A lone tyrosine is the only aromatic residue at this site on a phage tail protein from Pseudonocardia. It sits on a strand, and the rest of the site is made of loops and helices.

Target sequence, possibly one domain of the protein: MAATPLNVAEPFSALDGLEVVYVPVIAATTNIPTRVEINAGTDLTSEITAWEGFEVEPGEIEIRRLGKRLRGSIPGEITITSGRLDILADRGNDDVRDVLPDGTVGYIVFMDEGDTPTKLMDIWPVRVNRLSKIRSMENATLLRVRFTHDELPVEDIVIPAAV

The starting design, a 73-residue minibinder: SKRERRRLQRRYQKKLAALKNFLAVLAAYKKMLKKNGKGKLGKKLKRNIDVAKRTIKRIKKKMAKLAKAIAAQ

A model of the two together, with the target as the first chain:
Amino acid sequence: MAATPLNVAEPFSALDGLEVVYVPVIAATTNIPTRVEINAGTDLTSEITAWEGFEVEPGEIEIRRLGKRLRGSIPGEITITSGRLDILADRGNDDVRDVLPDGTVGYIVFMDEGDTPTKLMDIWPVRVNRLSKIRSMENATLLRVRFTHDELPVEDIVIPAAV
Amino acid sequence: SKRERRRLQRRYQKKLAALKNFLAVLAAYKKMLKKNGKGKLGKKLKRNIDVAKRTIKRIKKKMAKLAKAIAAQ
Repeated sequence: MAATPLNVAEPFSALDGLEVVYVPVIAATTNIPTRVEINAGTDLTSEITAWEGFEVEPGEIEIRRLGKRLRGSIPGEITITSGRLDILADRGNDDVRDVLPDGTVGYIVFMDEGDTPTKLMDIWPVRVNRLSKIRSMENATLLRVRFTHDELPVEDIVIPAAV
Repeated sequence: SKRERRRLQRRYQKKLAALKNFLAVLAAYKKMLKKNGKGKLGKKLKRNIDVAKRTIKRIKKKMAKLAKAIAAQ
């Protein structure tokens, strides 16, 4: 008898269909949005040029025992690597400055295979720490949105069906 | 110009769609608050209603500015 093999994956990337939606309000205390709440959001996907963060970092508390060579550990503080989105600025100023000014609270929703019912989404509660303009002589003008995080994300949630 | 009018009209239509979505969310939240608005859910609903109301007001203000700009073309 042998262990059951894990399924052989079909790999994919963000270029294959990642959609990113800003959702301003979610009623459920679970932070799981309804279809109506998602639809009231702003689809940021086409305007995002880069992103970083949105990573949960578990901590450890080291345990050292007299006379032991092994350093053990127990779970420590959890931190979040703060999220960042780089978004195109619009020549006519119809861009994310209307949606995510400093201090805005809400949720960033990642839909790794697009907004398709049966697929999964991750919901990241956020507050906008700073929206700043990045000027370049060689590249497009960007709006860099940095977030702070006071709550853990809710991950691998089935996207609700279209109503 | 004709091109500029069309651009402004497209922006207006996007704002109108957003307004309709937020009106639907606001109506749903008010209904939920009436039915069962106590505890953590009630506090969250009240905050969300305030956010939705402010967002609706902002969208309407931008739509009014766009309507003026369209009329000037």

The binder meets the target with two helices. Each mutant makes one edit to the working design, the best so far, and is compared with it. All structures and outcomes here come from computer predictions assessed at the interface, not from measurement.

## Mutant 1: Tyr29→Leu

Problem: Tyr29, on the binder's first helix, rests against target Val25, Ala27 and Glu37 and hydrogen-bonds to Glu37. Can leucine stand in for it?

Solution: The mutant comes out far behind in the prediction, and the model cannot place it reliably. Leucine has neither the broad ring nor the hydroxyl, and either loss could be responsible.

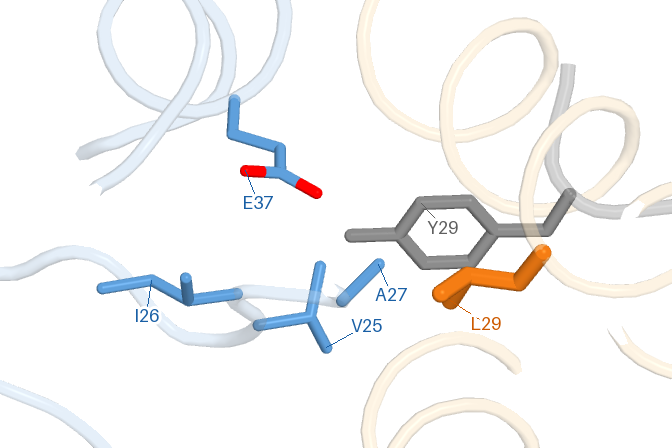
Tyr29→Leu near target Val25, Ile26, Ala27 and Glu37, with the old side chain gray, the new one orange and target residues blue. Each close-up shows one of several predicted models, with close polar atoms joined by dashes; the text follows the consensus of the predictions, so the two can differ.

## Mutant 2: Leu45→Ile

Problem: Leu45, on the binder's second helix, only grazes target Ala27. What happens with its isomer, isoleucine?

Solution: The modelled interaction gets weaker. Ile45 makes no lasting contact and the binder shifts, with its Arg11 trading target Asp94 for Asp90 and its Asn21 no longer resting on target Asn39. Branching next to the backbone may disturb how the helices sit.

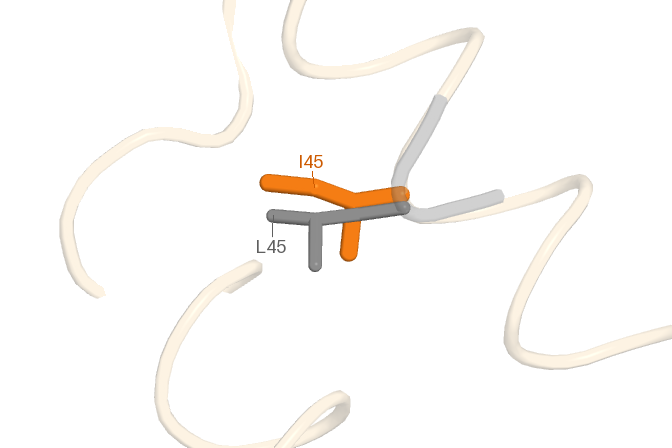
Leu45→Ile, with the old binder laid onto the new pose and no target residue close enough to draw.

## Mutant 3: Ala24→Glu

Problem: Ala24, on the binder's first helix, has no steady contact with the target. How does a longer, acidic side chain fare?

Solution: This mutant is more likely to bind, by the model, and becomes the working design. Glu24 lies against target Val36, and binder Arg11 adds a salt bridge to target Asp90. Glutamate's carbon stem probably covers a surface that alanine cannot reach.

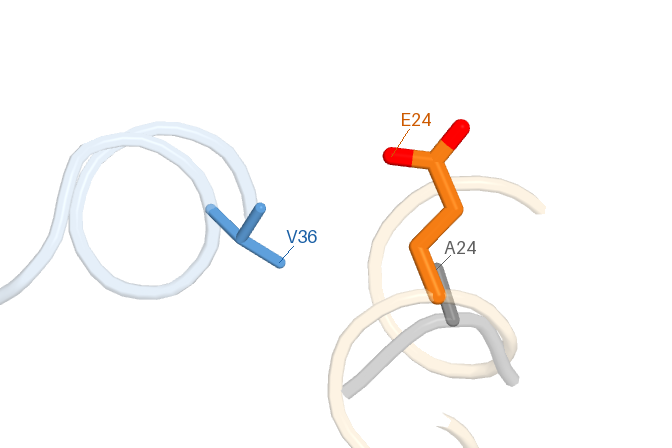
Ala24→Glu beside target Val36.

## Mutant 4: Val25→Tyr

Problem: The binder's Val25, on the first helix, presses against target Val36. What does an aromatic ring do here?

Solution: Binding becomes far less likely, by the model, and no dependable pose emerges. Tyrosine is probably too bulky for the space against the target's helix.

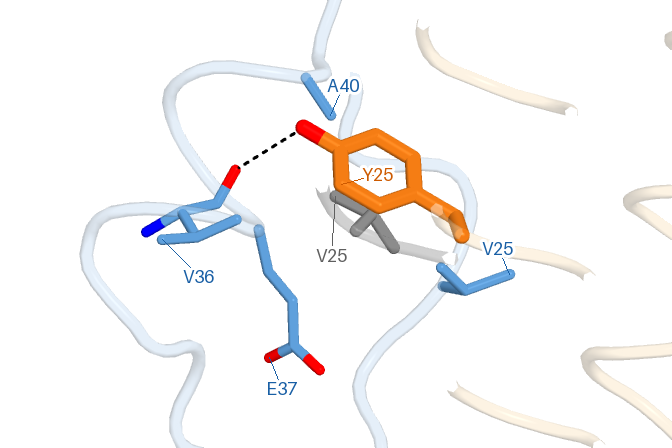
Binder Val25→Tyr with target Val25, Val36, Glu37 and Ala40.

## Mutant 5: Asn21→His

Problem: Asn21, on the binder's first helix, hydrogen-bonds to the backbone of target Asn39 and touches both that residue and Ala40. Can histidine do this job?

Solution: The prediction puts the mutant far behind, with its placement uncertain. Histidine can donate a hydrogen bond, but its ring may not fit where the compact amide does.

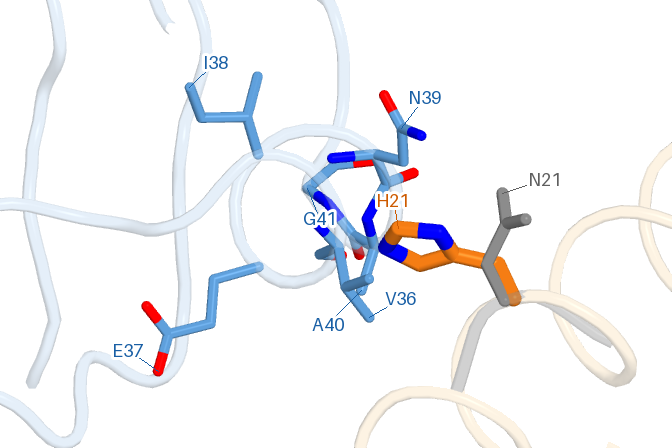
Asn21→His, laid onto the earlier design's pose, with target Val36 through Gly41.

## Mutant 6: Leu45→Met

Problem: Binder Leu45 still just brushes target Ala27. How does flexible, unbranched methionine compare?

Solution: The modelled interaction gets much weaker. Yet Met45 and binder Met32 both settle against target Ala27, and binder Tyr29 gains hydrogen bonds to the backbone of target Ile26 and Ala27. These contacts do not explain the result. Together with the isoleucine mutant, it suggests that leucine's particular shape matters.

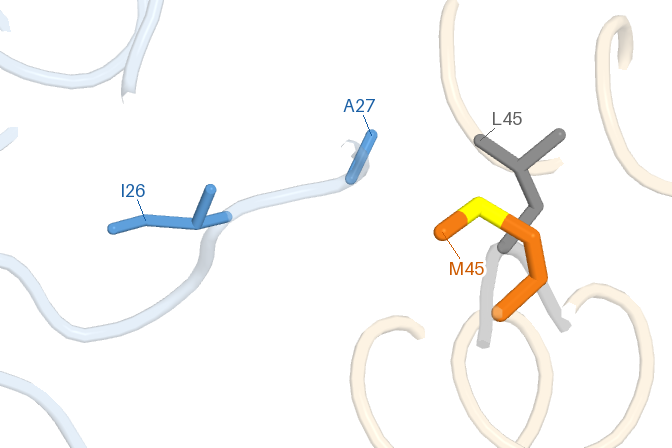
Leu45→Met near target Ile26 and Ala27.

## Mutant 7: Asn21→Arg

Problem: Binder Asn21 holds the backbone of target Asn39 and lies against Ala40. What follows from giving this position a long, charged hydrogen-bond donor?

Solution: By the model, the mutant is much less likely to bind. Arg21 touches target Ala40 but loses Asn39, and binder Val25 lets go of target Val36. New contacts from the second helix do not compensate. As with histidine, the likely problem is a side chain too large for asparagine's close fit.

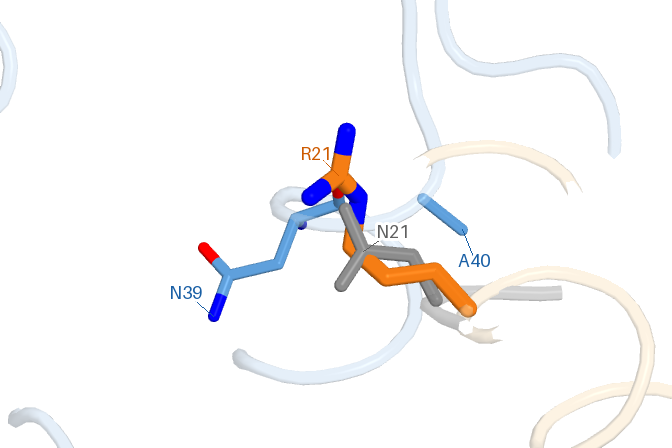
Asn21→Arg beside target Asn39 and Ala40.

## Mutant 8: Lys44→Ser

Problem: Lys44, on the binder's second helix, lies along target Ala27 and hydrogen-bonds to Asn31, Tyr107 and the backbone of Ile26 and Ala28. Can a small polar residue replace it?

Solution: Serine falls far behind in the prediction, leaving the binder without a settled position. It is uncharged and presumably too short to reach lysine's partners.

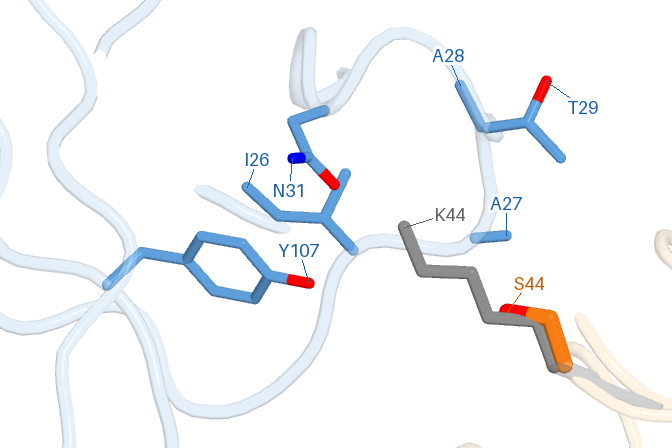
Lys44→Ser, laid onto the earlier design's pose, with target Ile26, Ala27, Ala28, Thr29, Asn31 and Tyr107.

## Mutant 9: Arg11→Asn

Problem: Arg11, early in the binder's first helix, forms salt bridges with target Asp90 and Asp94 and leans on Asp94. What does neutral asparagine change?

Solution: The prediction is about level, so Arg11 stays. Asn11 only skims target Asp94, and the salt bridges are gone. Such ion pairs may add little when water competes for the charges.

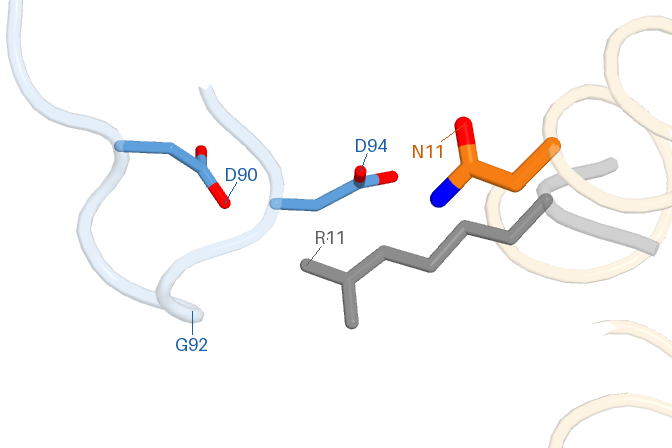
Arg11→Asn with target Asp90, Gly92 and Asp94.

## Mutant 10: Val25→Ala

Problem: Binder Val25 makes a hydrophobic contact with target Val36. What if it shrinks to alanine?

Solution: The mutant is far less likely to bind, by the model, which finds no convincing arrangement. Alanine probably leaves a gap. Taken with tyrosine, this suggests a limited range of acceptable sizes.

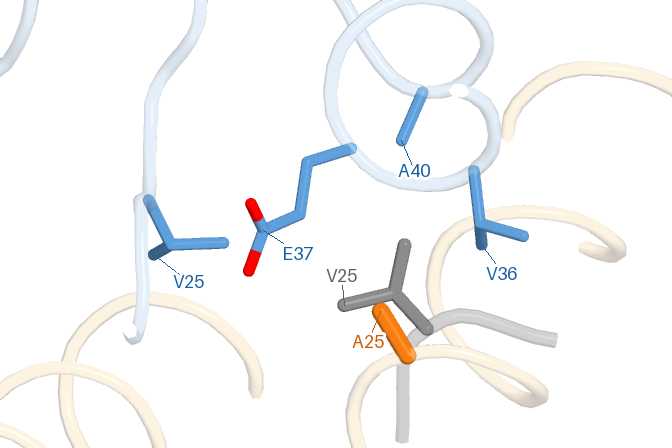
Binder Val25→Ala with target Val25, Val36, Glu37 and Ala40.

## Mutant 11: Arg58→Val

Problem: Arg58, on the binder's second helix, makes glancing contact with target Asp98. What comes of putting valine there?

Solution: The modelled interaction is essentially unchanged, and the edit is not kept. Val58 has no regular target contact, so arginine's slight touch seems to contribute little.

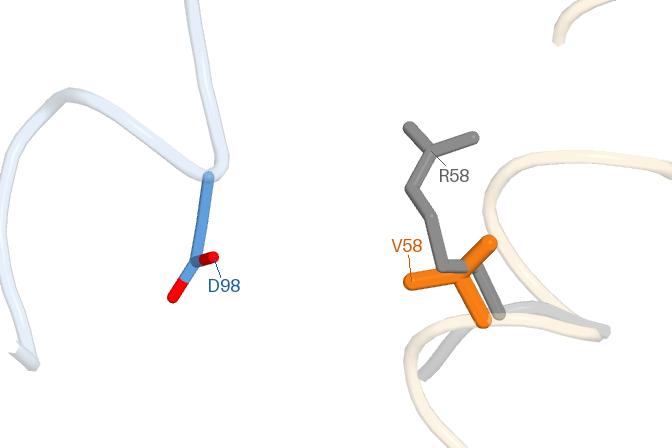
Arg58→Val near target Asp98.

## Mutant 12: Val25→Ile

Problem: Binder Val25 sits against target Val36. How does isoleucine, one carbon larger and branched at the same point, perform?

Solution: It comes out far behind in the prediction. Ile25 touches target Val25, Val36, Glu37 and Ala40, while binder Arg11 loses target Asp90. The contacts offer no clear explanation, since removing Arg11 costs little. Perhaps the extra bulk on a stiff, early-branching side chain fits awkwardly.

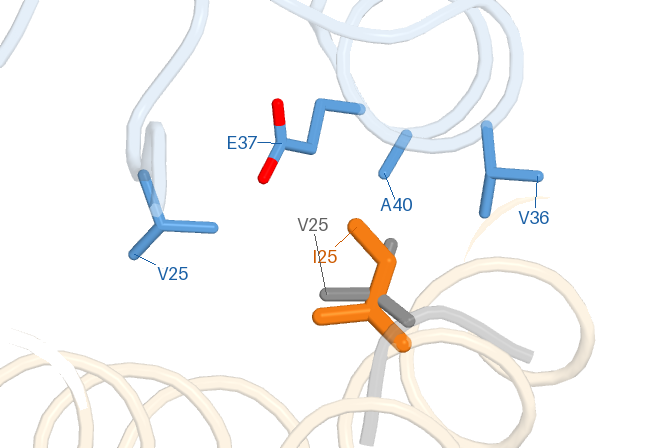
Binder Val25→Ile with target Val25, Val36, Glu37 and Ala40.

## Mutant 13: Lys44→Phe

Problem: Binder Lys44 both covers target Ala27 and hydrogen-bonds to the surrounding loop and Tyr107. How does phenylalanine do in this setting?

Solution: The modelled interaction weakens sharply, and the pose becomes unreliable. The ring offers surface but no donor, which probably leaves the loop's backbone oxygens without a partner.

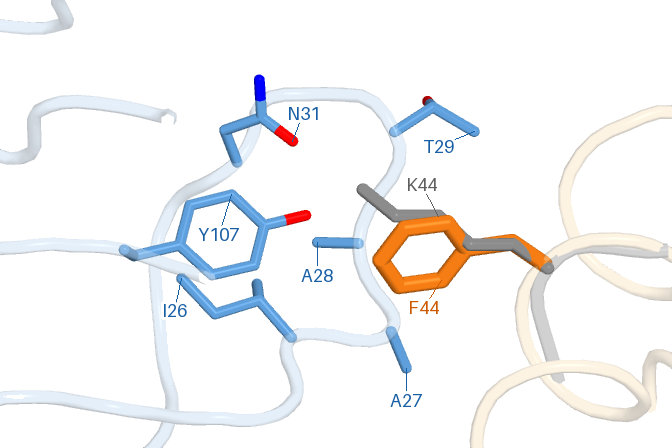
Lys44→Phe, laid onto the earlier design's pose, with target Ile26, Ala27, Ala28, Thr29, Asn31 and Tyr107.

## Mutant 14: Lys44→Ile

Problem: The stem of binder Lys44 runs along target Ala27, and its tip bonds to Ile26, Ala28, Asn31 and Tyr107. What about an aliphatic replacement?

Solution: Isoleucine makes binding much less likely, by the model, and gives no trustworthy pose. Like serine and phenylalanine, it cannot put a charged donor at the end of a long arm, which seems to be what this site needs.

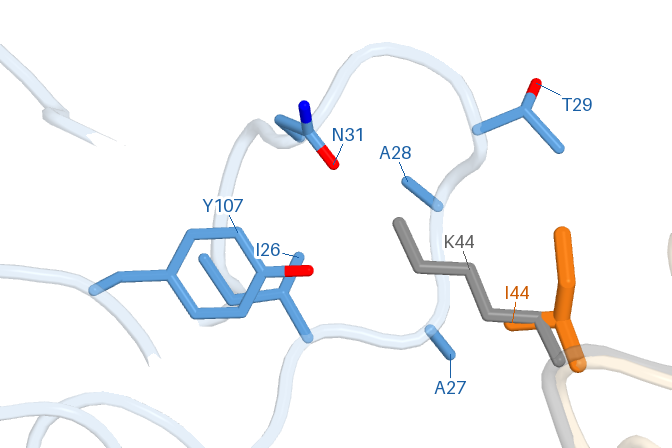
Lys44→Ile, laid onto the earlier design's pose, with target Ile26, Ala27, Ala28, Thr29, Asn31 and Tyr107.

## Mutant 15: Lys44→Arg

Problem: Binder Lys44 reaches the target's Ile26–Asn31 loop and Tyr107 with an amino group. What happens when a larger guanidinium group takes its place?

Solution: The mutant comes out ahead in the prediction and becomes the working design. Arg44 keeps lysine's partners, adds a hydrogen bond to the backbone of target Ala27 and rests against Thr29. It preserves reach and charge, and its broader spread of donors probably suits the loop better.

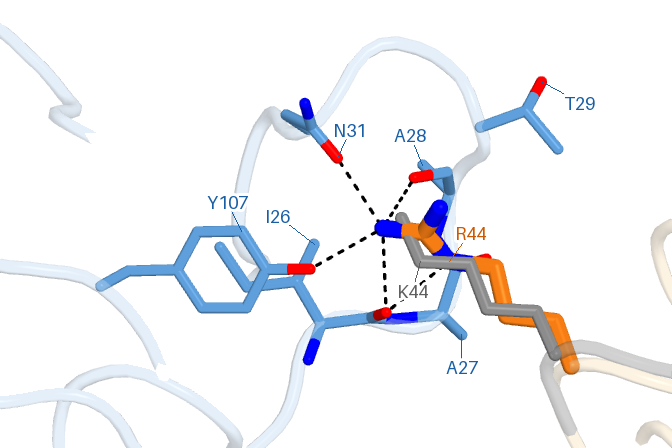
Lys44→Arg with target Ile26, Ala27, Ala28, Thr29, Asn31 and Tyr107.

## Mutant 16: Val25→Leu

Problem: Binder Val25 is still in contact with target Val36. How does leucine, which branches one carbon farther out, fare?

Solution: The modelled interaction gets stronger, and Leu25 joins the working design. It lies against target Val36, Glu37 and Ala40, and binder Leu41 and Leu45 close onto target Ala27. Binder Arg11 loses target Asp90, and binder Asn21 leaves target Ala40. Isoleucine is the same size and reaches those same helix residues, so shape is the likely difference, although that mutant is built without Arg44.

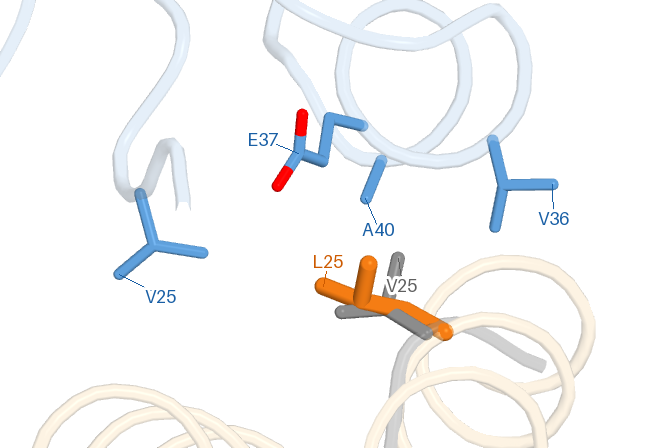
Binder Val25→Leu with target Val25, Val36, Glu37 and Ala40.

## Mutant 17: Thr55→Val

Problem: Thr55, on the binder's second helix, has no consistent target contact. Does exchanging its hydroxyl for a methyl group matter?

Solution: The two designs are roughly tied in the prediction, and Thr55 stays. Val55 also makes no lasting contact, which probably explains the tie. Binder Arg11 regains its salt bridge with target Asp90, to no evident benefit.

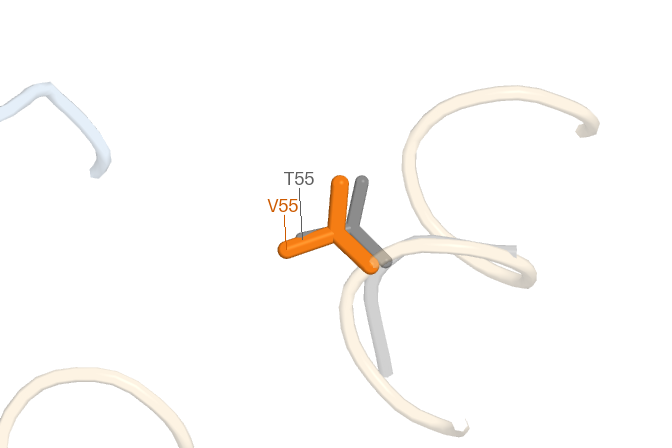
Thr55→Val, with no target residue close enough to draw.

## What this target wants

The best design carries Ala24→Glu, Lys44→Arg and Val25→Leu. It comes out far ahead of the starting design in the prediction, and its interface is modelled with confidence.

Final sequence: SKRERRRLQRRYQKKLAALKNFLELLAAYKKMLKKNGKGKLGKRLKRNIDVAKRTIKRIKKKMAKLAKAIAAQ

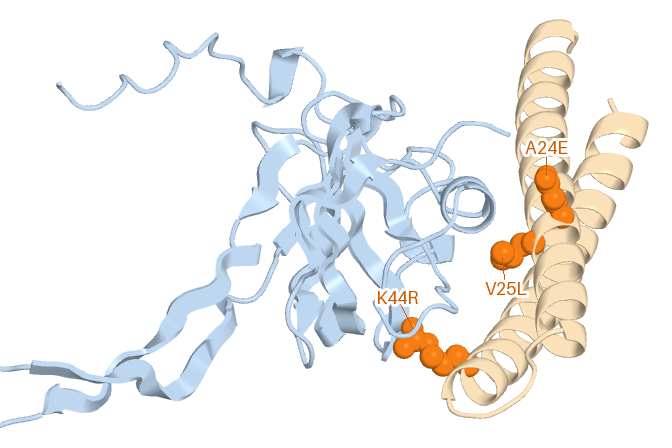
The whole final complex, with the target pale blue, the binder pale orange and side chains that differ from the start as orange spheres.

At the target's Ile26–Asn31 loop and Tyr107, the predictions favor a long, positively charged donor at binder position 44, arginine over lysine. Beside it they prefer leucine at 45 to isoleucine or methionine.

At the target's Val36–Ala40 helix, they favor leucine at binder position 25, with valine next and alanine, isoleucine and tyrosine to be avoided. Position 21 prefers compact asparagine, bonded to the target's Asn39 backbone, over histidine or arginine. Position 29 prefers tyrosine, which spans loop and helix, over leucine. Glutamate at 24 is favored over alanine, though its contact with target Val36 is not evident in the final model.

Binder Phe22, Lys40, Leu41, Asn48, Val51 and Lys62 also touch the target but are untested, while the edits at 11, 55 and 58 make little difference. Above all, the predictions favor keeping the hydrogen bonds at 21, 29 and 44 and matching shape at 25 and 45. Avoid short or purely hydrophobic side chains at 44, and do not assume that extra contacts make a better design.